# Designing a nanobody against a Porphyromonas YraN family protein

The nanobody covers a surface of this Porphyromonas YraN family protein that runs from a charged helix, across a largely hydrophobic strand, to a second helix and the loop after it.

Target sequence: MSQLPKRSNGERSDGHQIELFIADELRKRGFVILEQNYKMGFLEVDLIALEGDVLCFIEVKARNRPFVLSELDVLIPPTKQQNMVQVADVFCRNLRGLRYSNVRYDYALVYLPDSTTPRQVQYIRNAFVPTLL

Starting nanobody: QVQLVESGGGSAQPGGSLRLSCAVSGSTFRIVAAGWFRQAPGKQRELVARIYPANGATNYADSVKGRFTISRDNGWNTVYLQSNSLKPEDSAVYYCNVLDYNRRTLEVLDYWGQGTQVTVSS

A model of the two together, with the target as the first chain:
């Protein structure tokens, strides 16, 4: 497991470094990364990727204490979930040239205890399913 | 449009080596993945190896780890598969694949070569 470089004053945020780390880890596991830090107006999704024929919309979260599954709704609240679904809806409607079997919403949770301790990653497939309306 | 042409296939004895090449011609937007797949008779096409231009990362099927190496030239004009310690189970048609992504139009262009036969004698 690789370590992120220490932050210095005036450098980009640890959030960006964590997203780069996750993208690299996903590539090693066979994902094809299409977009990193994808923005649509004020809406954003951290990663858009293919796992096989599944189109994945991925939110990355990091903190300095371990994640507990009961905290997921607080860490990634329903409003963020709705924003991810909105981005996915527009992205999928405009996507050409690729057939995909399904859309999935995933979380990449990164535990960052300190600069000297190895990072721990918990990747959650199907972290939420949009409510049908 | 992009065209992919494989070469370097043929016959080998068990324990032998072959180097497959995939010539990439035409204009690309952003190659997000390049790789090799294979298909043996009566079986589904399977991923063998993939390389990612963004950081040079690689991914291999478990059946070829330690024996096959994917690489490319500096200009991404050619993608290679060095196939060592060949086994009869490696016999298949090998296909080059390139995924090219046009972010401006949100188009993923999935290019495939015509394939090259690899036969490892039993």
């Amino acid at each position: 497991m690789s370590q992120l470089p220490k932050r210095s004053n005036g450098e980009r945020s640890d959030g960006h470094q964590i997203e780069l780390f996750i993208a690299d880890e996903l590539r090693k596991r066979g994902f094809v990364i299409l977009e990193q830090n994808y923005k649509m107006g004020f809406l954003e999704v951290d990663l858009i990727a293919l796992e096989g024929d599944v189109l994945c919309f991925i939110e990355v979260k990091a903190r300095n204490r371990p994640f507990v599954l009961s905290e997921l709704d607080v860490l990634i609240p329903p409003t963020k979930q709705q924003n991810m679904v909105q981005v996915a809806d527009v992205f999928c409607r405009n996507l050409r040239g690729l057939r995909y079997s399904n859309v999935r919403y995933d979380y990449a949770l990164v535990y960052l205890p300190d600069s000297t301790t190895p990072r721990q990653v918990q990747y959650i497939r199907n972290a939420f399913v949009p409510t049908l309306l | 449009q992009v065209q992919l042409v494989e070469s370097g296939g043929g016959s080998a004895q068990p324990g032998g080596s072959l180097r497959l090449s995939c010539a990439v011609s035409g204009s690309t937007f952003r190659i997000v993945a390049a790789g090799w797949f294979r298909q043996a008779p009566g079986k589904q096409r399977e991923l063998v190896a993939r390389i990612y231009p963004a950081n040079g990362a690689t991914n291999y099927a478990d059946s070829v780890k330690g024996r096959f190496t994917i690489s490319r030239d500096n200009g991404w004009n050619t993608v290679y598969l060095q196939s060592n310690s060949l086994k009869p189970e490696d016999s298949a048609v090998y296909y080059c694949n390139v995924l090219d992504y046009n972010r401006r139009t949100l188009e993923v262009l999935d290019y495939w070569g015509q394939g090259t036969q690899v036969t490892v004698s039993s």

All structures and outcomes are computed rather than measured, with each binding change reflecting how a structure prediction model rates that mutant's interface. Numbering is sequential along each chain and follows no antibody scheme.

Initially, CDR2 meets the target's first helix around Asp24 and Arg27. All three CDRs converge on target Val32 in the strand, and CDR3 continues past target Glu35 to Phe91 and Arg96. Each mutant is made from, and compared with, the best design so far, called the baseline. Replacements are always in the nanobody.

## CDR2 and CDR3 on either side of the strand

Y52E with L106M scores level with the baseline, so neither is kept. Binder Tyr52 hydrogen-bonds to the backbone of target Arg27, Gly30 and Phe31. Glutamate trades those bonds for a salt bridge with that arginine, which may compensate. Methionine, a flexible hydrophobe close to leucine in size, preserves the packing against target Phe91 and Asn94.

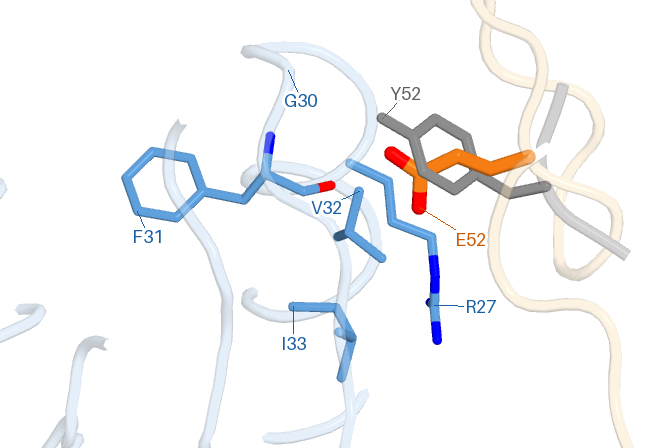
Y52E beside target Arg27, Gly30 and Phe31, with the old side chain gray, the new one orange and target residues blue. Only one of the repeated predictions is pictured each time, with dashes for its possible hydrogen bonds; the text goes by what most predictions agree on, which may be fewer bonds.

Y101T with L106W is predicted to be severely damaging. Binder Tyr101 lies against target Leu34 and Glu35 and hydrogen-bonds to the latter. The mutant cannot be placed reliably, so its contacts are unknown. Threonine may be too short to substitute, or tryptophan too bulky beside target Phe91.

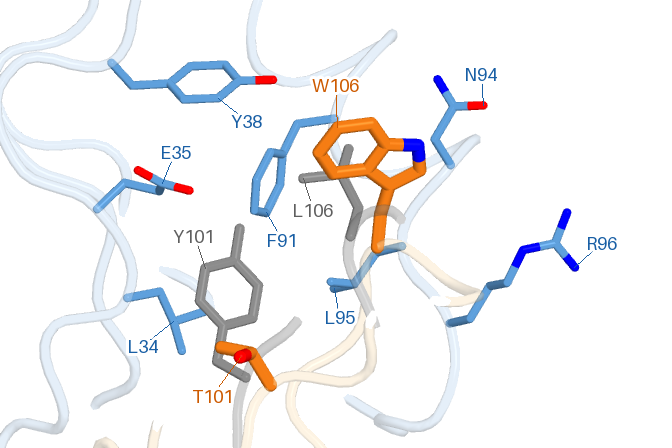
Y101T and L106W laid onto the baseline pose, near target Leu34, Glu35 and Phe91.

The pair A54V and L99E scores far below the baseline. Binder Ala54 only grazes target Arg27, while binder Leu99 rests on target Val32. No dependable pose emerges. Burying a carboxylate against valine is a plausible cost, although A54V could contribute too.

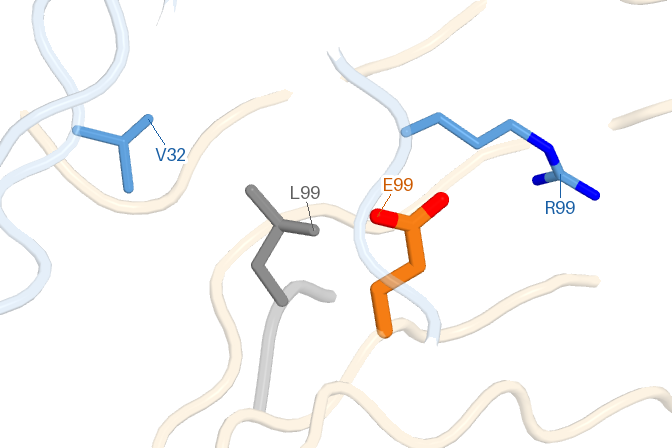
L99E with target Val32 and Arg99.

Combining Y52H and L106G is predicted to be damaging. Histidine keeps the hydrogen bond to the target backbone at Arg27 but loses those at Gly30 and Phe31. Binder Gly106 retains its main-chain bond to target Arg96, yet has no side chain to cover target Phe91 and Asn94. Either loss could matter.

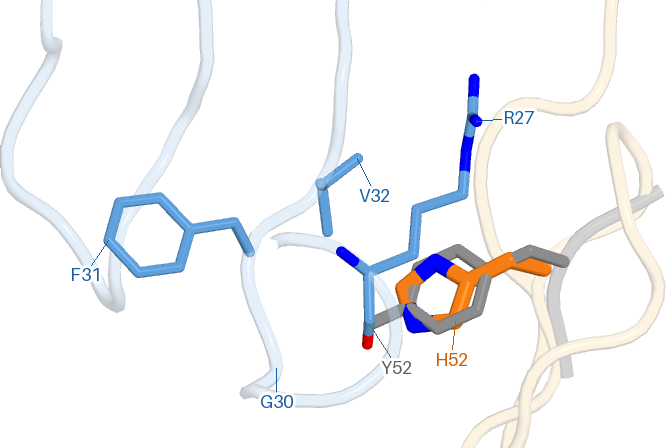
Y52H near target Arg27, Gly30, Phe31 and Val32.

Y52S with L106I scores above the baseline, and both replacements carry forward. Serine gives up tyrosine's hydrogen bonds but still touches target Arg27, and binder Ala57 now meets target Arg27 and Lys28. Isoleucine keeps leucine's contacts and adds target Leu95. A smaller residue may let CDR2 settle closer, and a branched one may fit the second helix better, but their contributions cannot be separated.

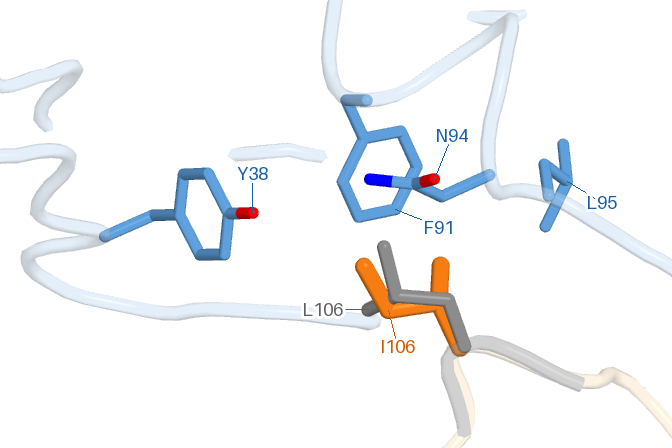
L106I among target Tyr38, Phe91, Asn94 and Leu95.

## Around target Val32 and Phe91

R50K together with L99P falls far below the new baseline. Binder Arg50 and Leu99 both lean on target Val32, and the mutant has no trustworthy pose. Proline could distort the base of CDR3, while lysine lacks arginine's broad, flat end for packing.

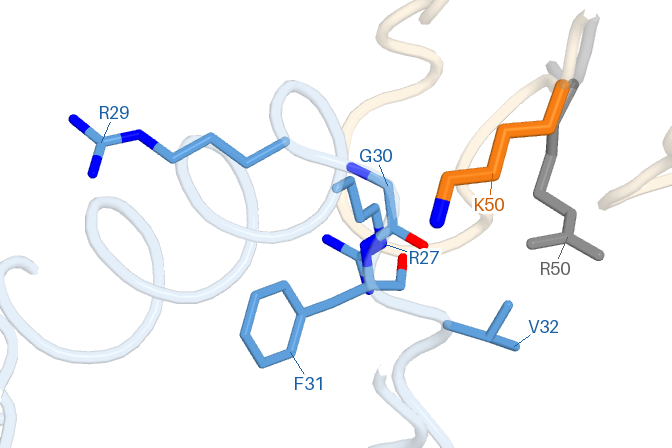
R50K laid onto the baseline pose, near target Gly30 and Val32.

For F29S with I106L, the prediction is heavy damage. Binder position 29 makes no consistent target contact with either side chain, and returning to leucine loses the contact with target Leu95. These modest changes do not fully explain the drop. Binder Phe29 may support the shape of CDR1 from within.

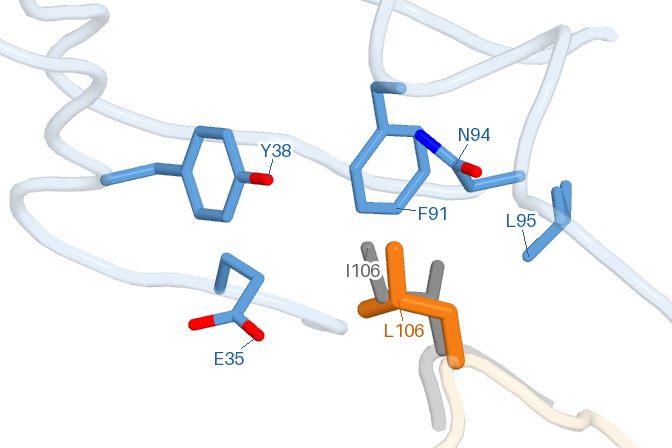
I106L beside target Phe91, Asn94 and Leu95.

The mutant carrying R50K and S52V scores far below the baseline. The original residues touch target Val32 and Arg27 respectively, but their replacements cannot be located with confidence. Lysine at 50 now appears in two poor mutants, which casts suspicion on it without isolating it.

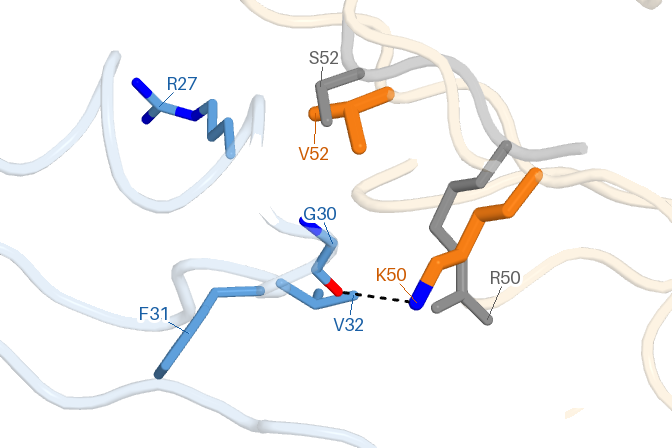
R50K and S52V near target Arg27, Gly30 and Val32.

S52W plus I106H is predicted to be very damaging, and leaves the binding pose uncertain. Tryptophan may crowd the spot where serine meets target Arg27, although tyrosine fits there in the starting design. Histidine is more polar than isoleucine and may be a poorer partner for target Phe91 and Leu95.

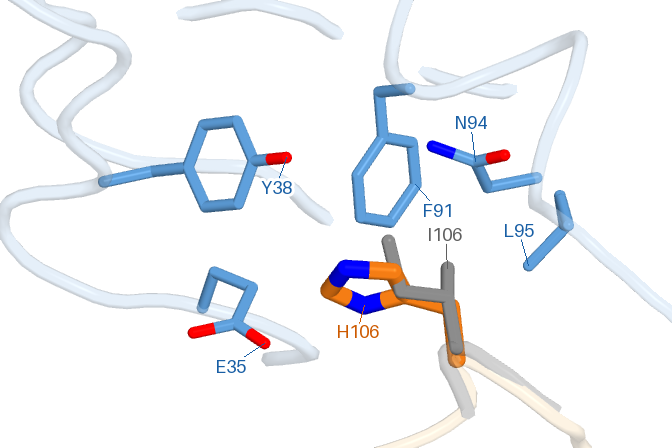
I106H with target Phe91, Asn94 and Leu95.

## The charged helix and the base of CDR3

N55T with N59Y is predicted to be advantageous, and this mutant becomes the baseline. Threonine preserves asparagine's hydrogen bond and packing with target Asp24. Where binder Asn59 touches only target Gly30, tyrosine spreads across target Lys28, Arg29 and Gly30. An aromatic ring can lie well along the aliphatic parts of long basic side chains, so wider coverage is a reasonable explanation, though threonine may help too.

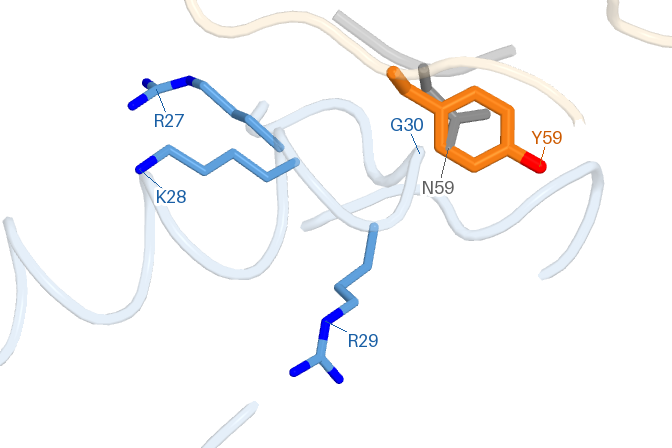
N59Y against target Lys28, Arg29 and Gly30.

T58V paired with L99I scores above that baseline, and both are retained. Binder position 58 only brushes the target before and after. Isoleucine at 99 sits on target Val32 as leucine does, while binder Val108 gains contact with target Leu95. The contacts explain little here, though a β-branched residue at 99 might steady CDR3.

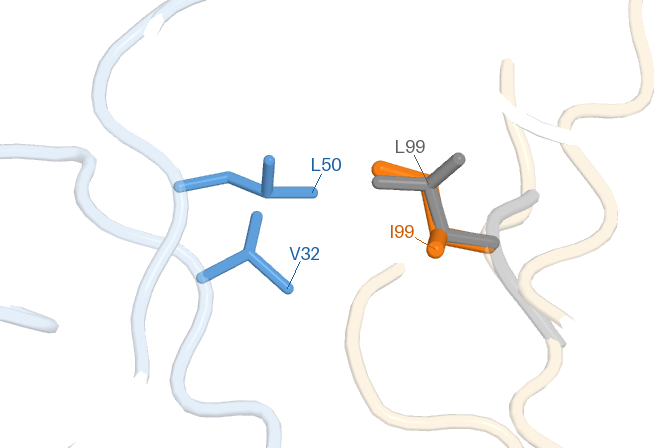
L99I near target Val32 and Leu50.

## The two helices and the strand between them

Y59Q with I106F scores far below the baseline. Glutamine keeps tyrosine's partners and adds a hydrogen bond to the backbone of target Gly30. Phenylalanine reaches target Tyr38, but both it and binder Val108 are out of contact with target Leu95. The new contacts apparently fail to make up for losing that packing or the tyrosine ring.

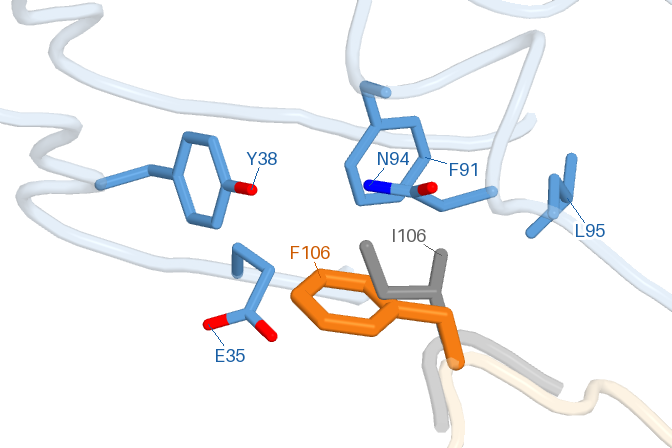
I106F among target Tyr38, Phe91, Asn94 and Leu95.

Severe damage is predicted for R50W with I106Q. Tryptophan still covers target Val32 but loses arginine's hydrogen bond to the backbone of target Gly30. Glutamine hydrogen-bonds to target Tyr38 and the Phe91 backbone while giving up Leu95. Binder Val108 also loses that leucine, along with its main-chain bond to target Leu98. Added hydrogen bonds evidently need not improve an interface when the packing around them loosens.

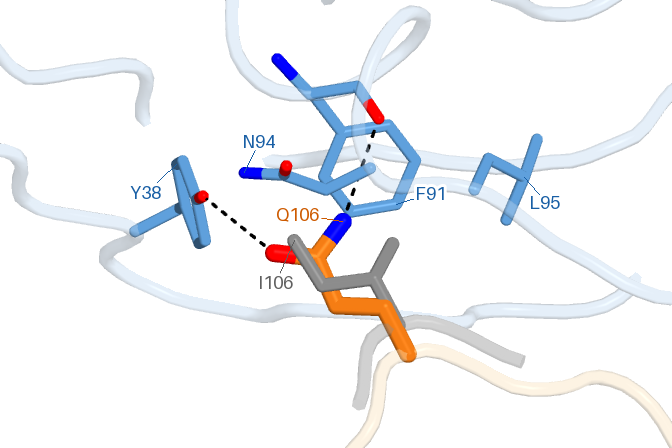
I106Q beside target Tyr38, Phe91 and Leu95.

T55D and I106G together score far below the baseline. Aspartate forms a salt bridge with target Arg27, but places a negative charge beside target Asp24, where threonine offers a hydrogen bond. Glycine removes the side-chain packing on target Phe91, Asn94 and Leu95. Repulsion and lost packing probably both contribute.

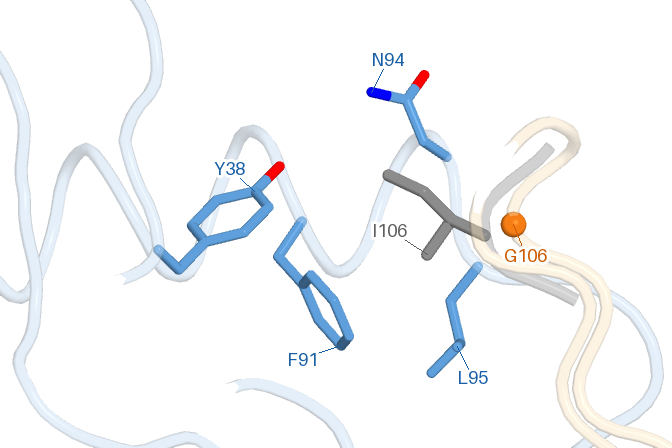
I106G near target Phe91, Asn94 and Leu95.

T55N with I99L, which restores two starting residues, is predicted to be damaging. Asparagine still hydrogen-bonds to target Asp24 but no longer packs against it. Leucine stays on target Val32, while binder Val108 loses target Leu95. That contact first appears alongside L99I, suggesting that isoleucine helps indirectly, although neither mutant tests it alone.

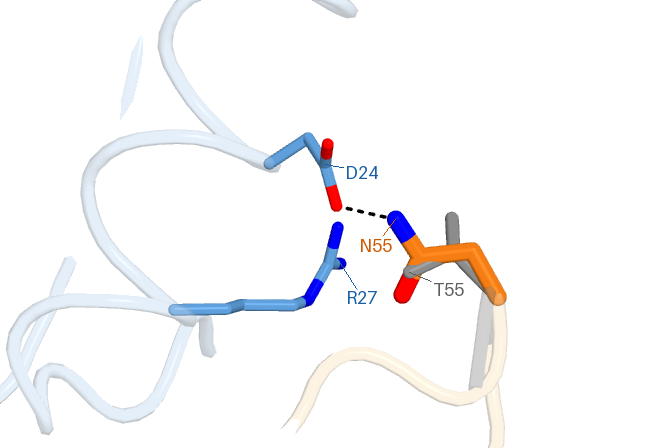
T55N with target Asp24 and Arg27.

With V58T and I106G, the design lands far below the baseline and has no reliable pose. Binder Val58 makes only glancing contact with target Lys28, whereas binder Ile106 nestles against target Phe91, Asn94 and Leu95. Glycine seems the likelier cause, since it removes that side chain and makes the loop more flexible.

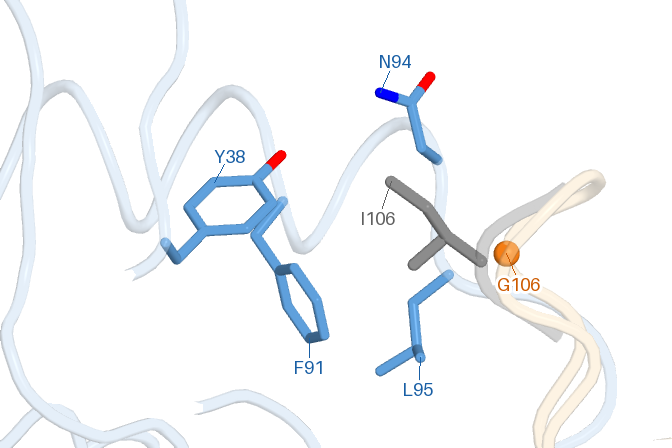
I106G beside target Tyr38, Phe91, Asn94 and Leu95.

Y101R with E107T is predicted to be strongly damaging. In the baseline, binder Tyr101 covers target Leu34 and Glu35, and binder Glu107 lies against target Arg96. Arginine could in principle pair with target Glu35, but no convincing pose supports this. Both mutants lacking Tyr101 fare badly, which hints that its ring matters.

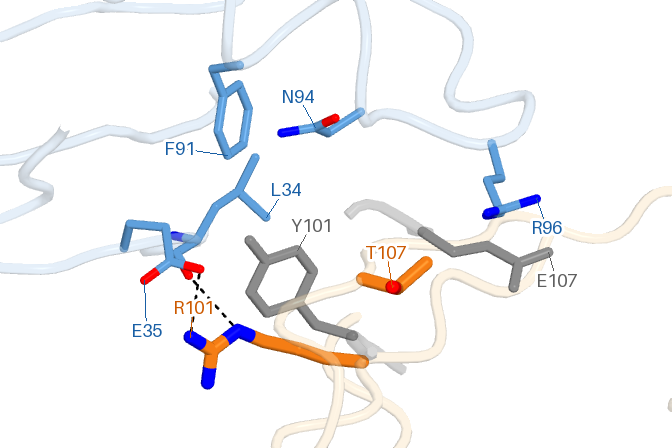
Y101R and E107T near target Leu34, Glu35 and Arg96.

## The whole interface

The best design is the baseline reached with T58V and L99I, which also carries Y52S, L106I, N55T and N59Y. It scores far above the starting nanobody, and its interface is predicted with confidence.

Final sequence: QVQLVESGGGSAQPGGSLRLSCAVSGSTFRIVAAGWFRQAPGKQRELVARISPATGAVYYADSVKGRFTISRDNGWNTVYLQSNSLKPEDSAVYYCNVIDYNRRTIEVLDYWGQGTQVTVSS

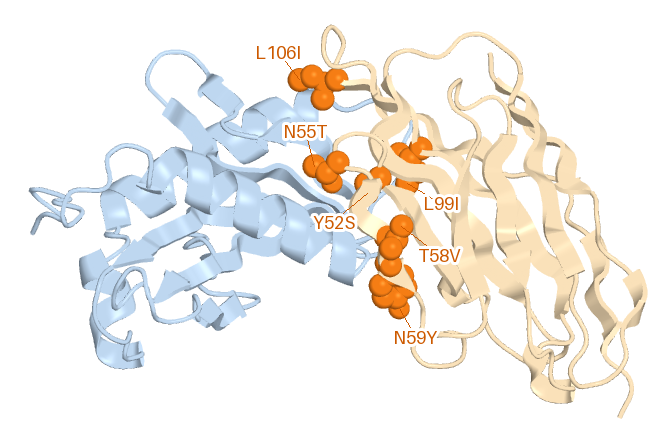
The final complex, with the target pale blue, the binder pale orange and side chains that differ from the start as orange spheres.

Because the replacements come in pairs, preferences at single positions remain inferences. At the central strand, the predictions favor enclosing target Val32 with binder Val32, Ala33, Arg50 and the hydrophobic Ile99. Nearby, target Glu35 is met by the binder's aromatic Tyr101 and basic Arg103.

At the charged helix, they favor a small Ser52 against target Arg27, a neutral hydrogen-bonding Thr55 beside target Asp24, and a broad Tyr59 over target Lys28 to Gly30. At the other end, they favor a branched aliphatic Ile106 on target Phe91 and Leu95, with the CDR3 main chain bonded to target Arg96 and Leu98.

The predictions argue against charge or proline at binder position 99, an acid at 55, and glycine, polar or aromatic residues at 106. They also favor leaving binder Phe29, Arg50 and Tyr101 in place.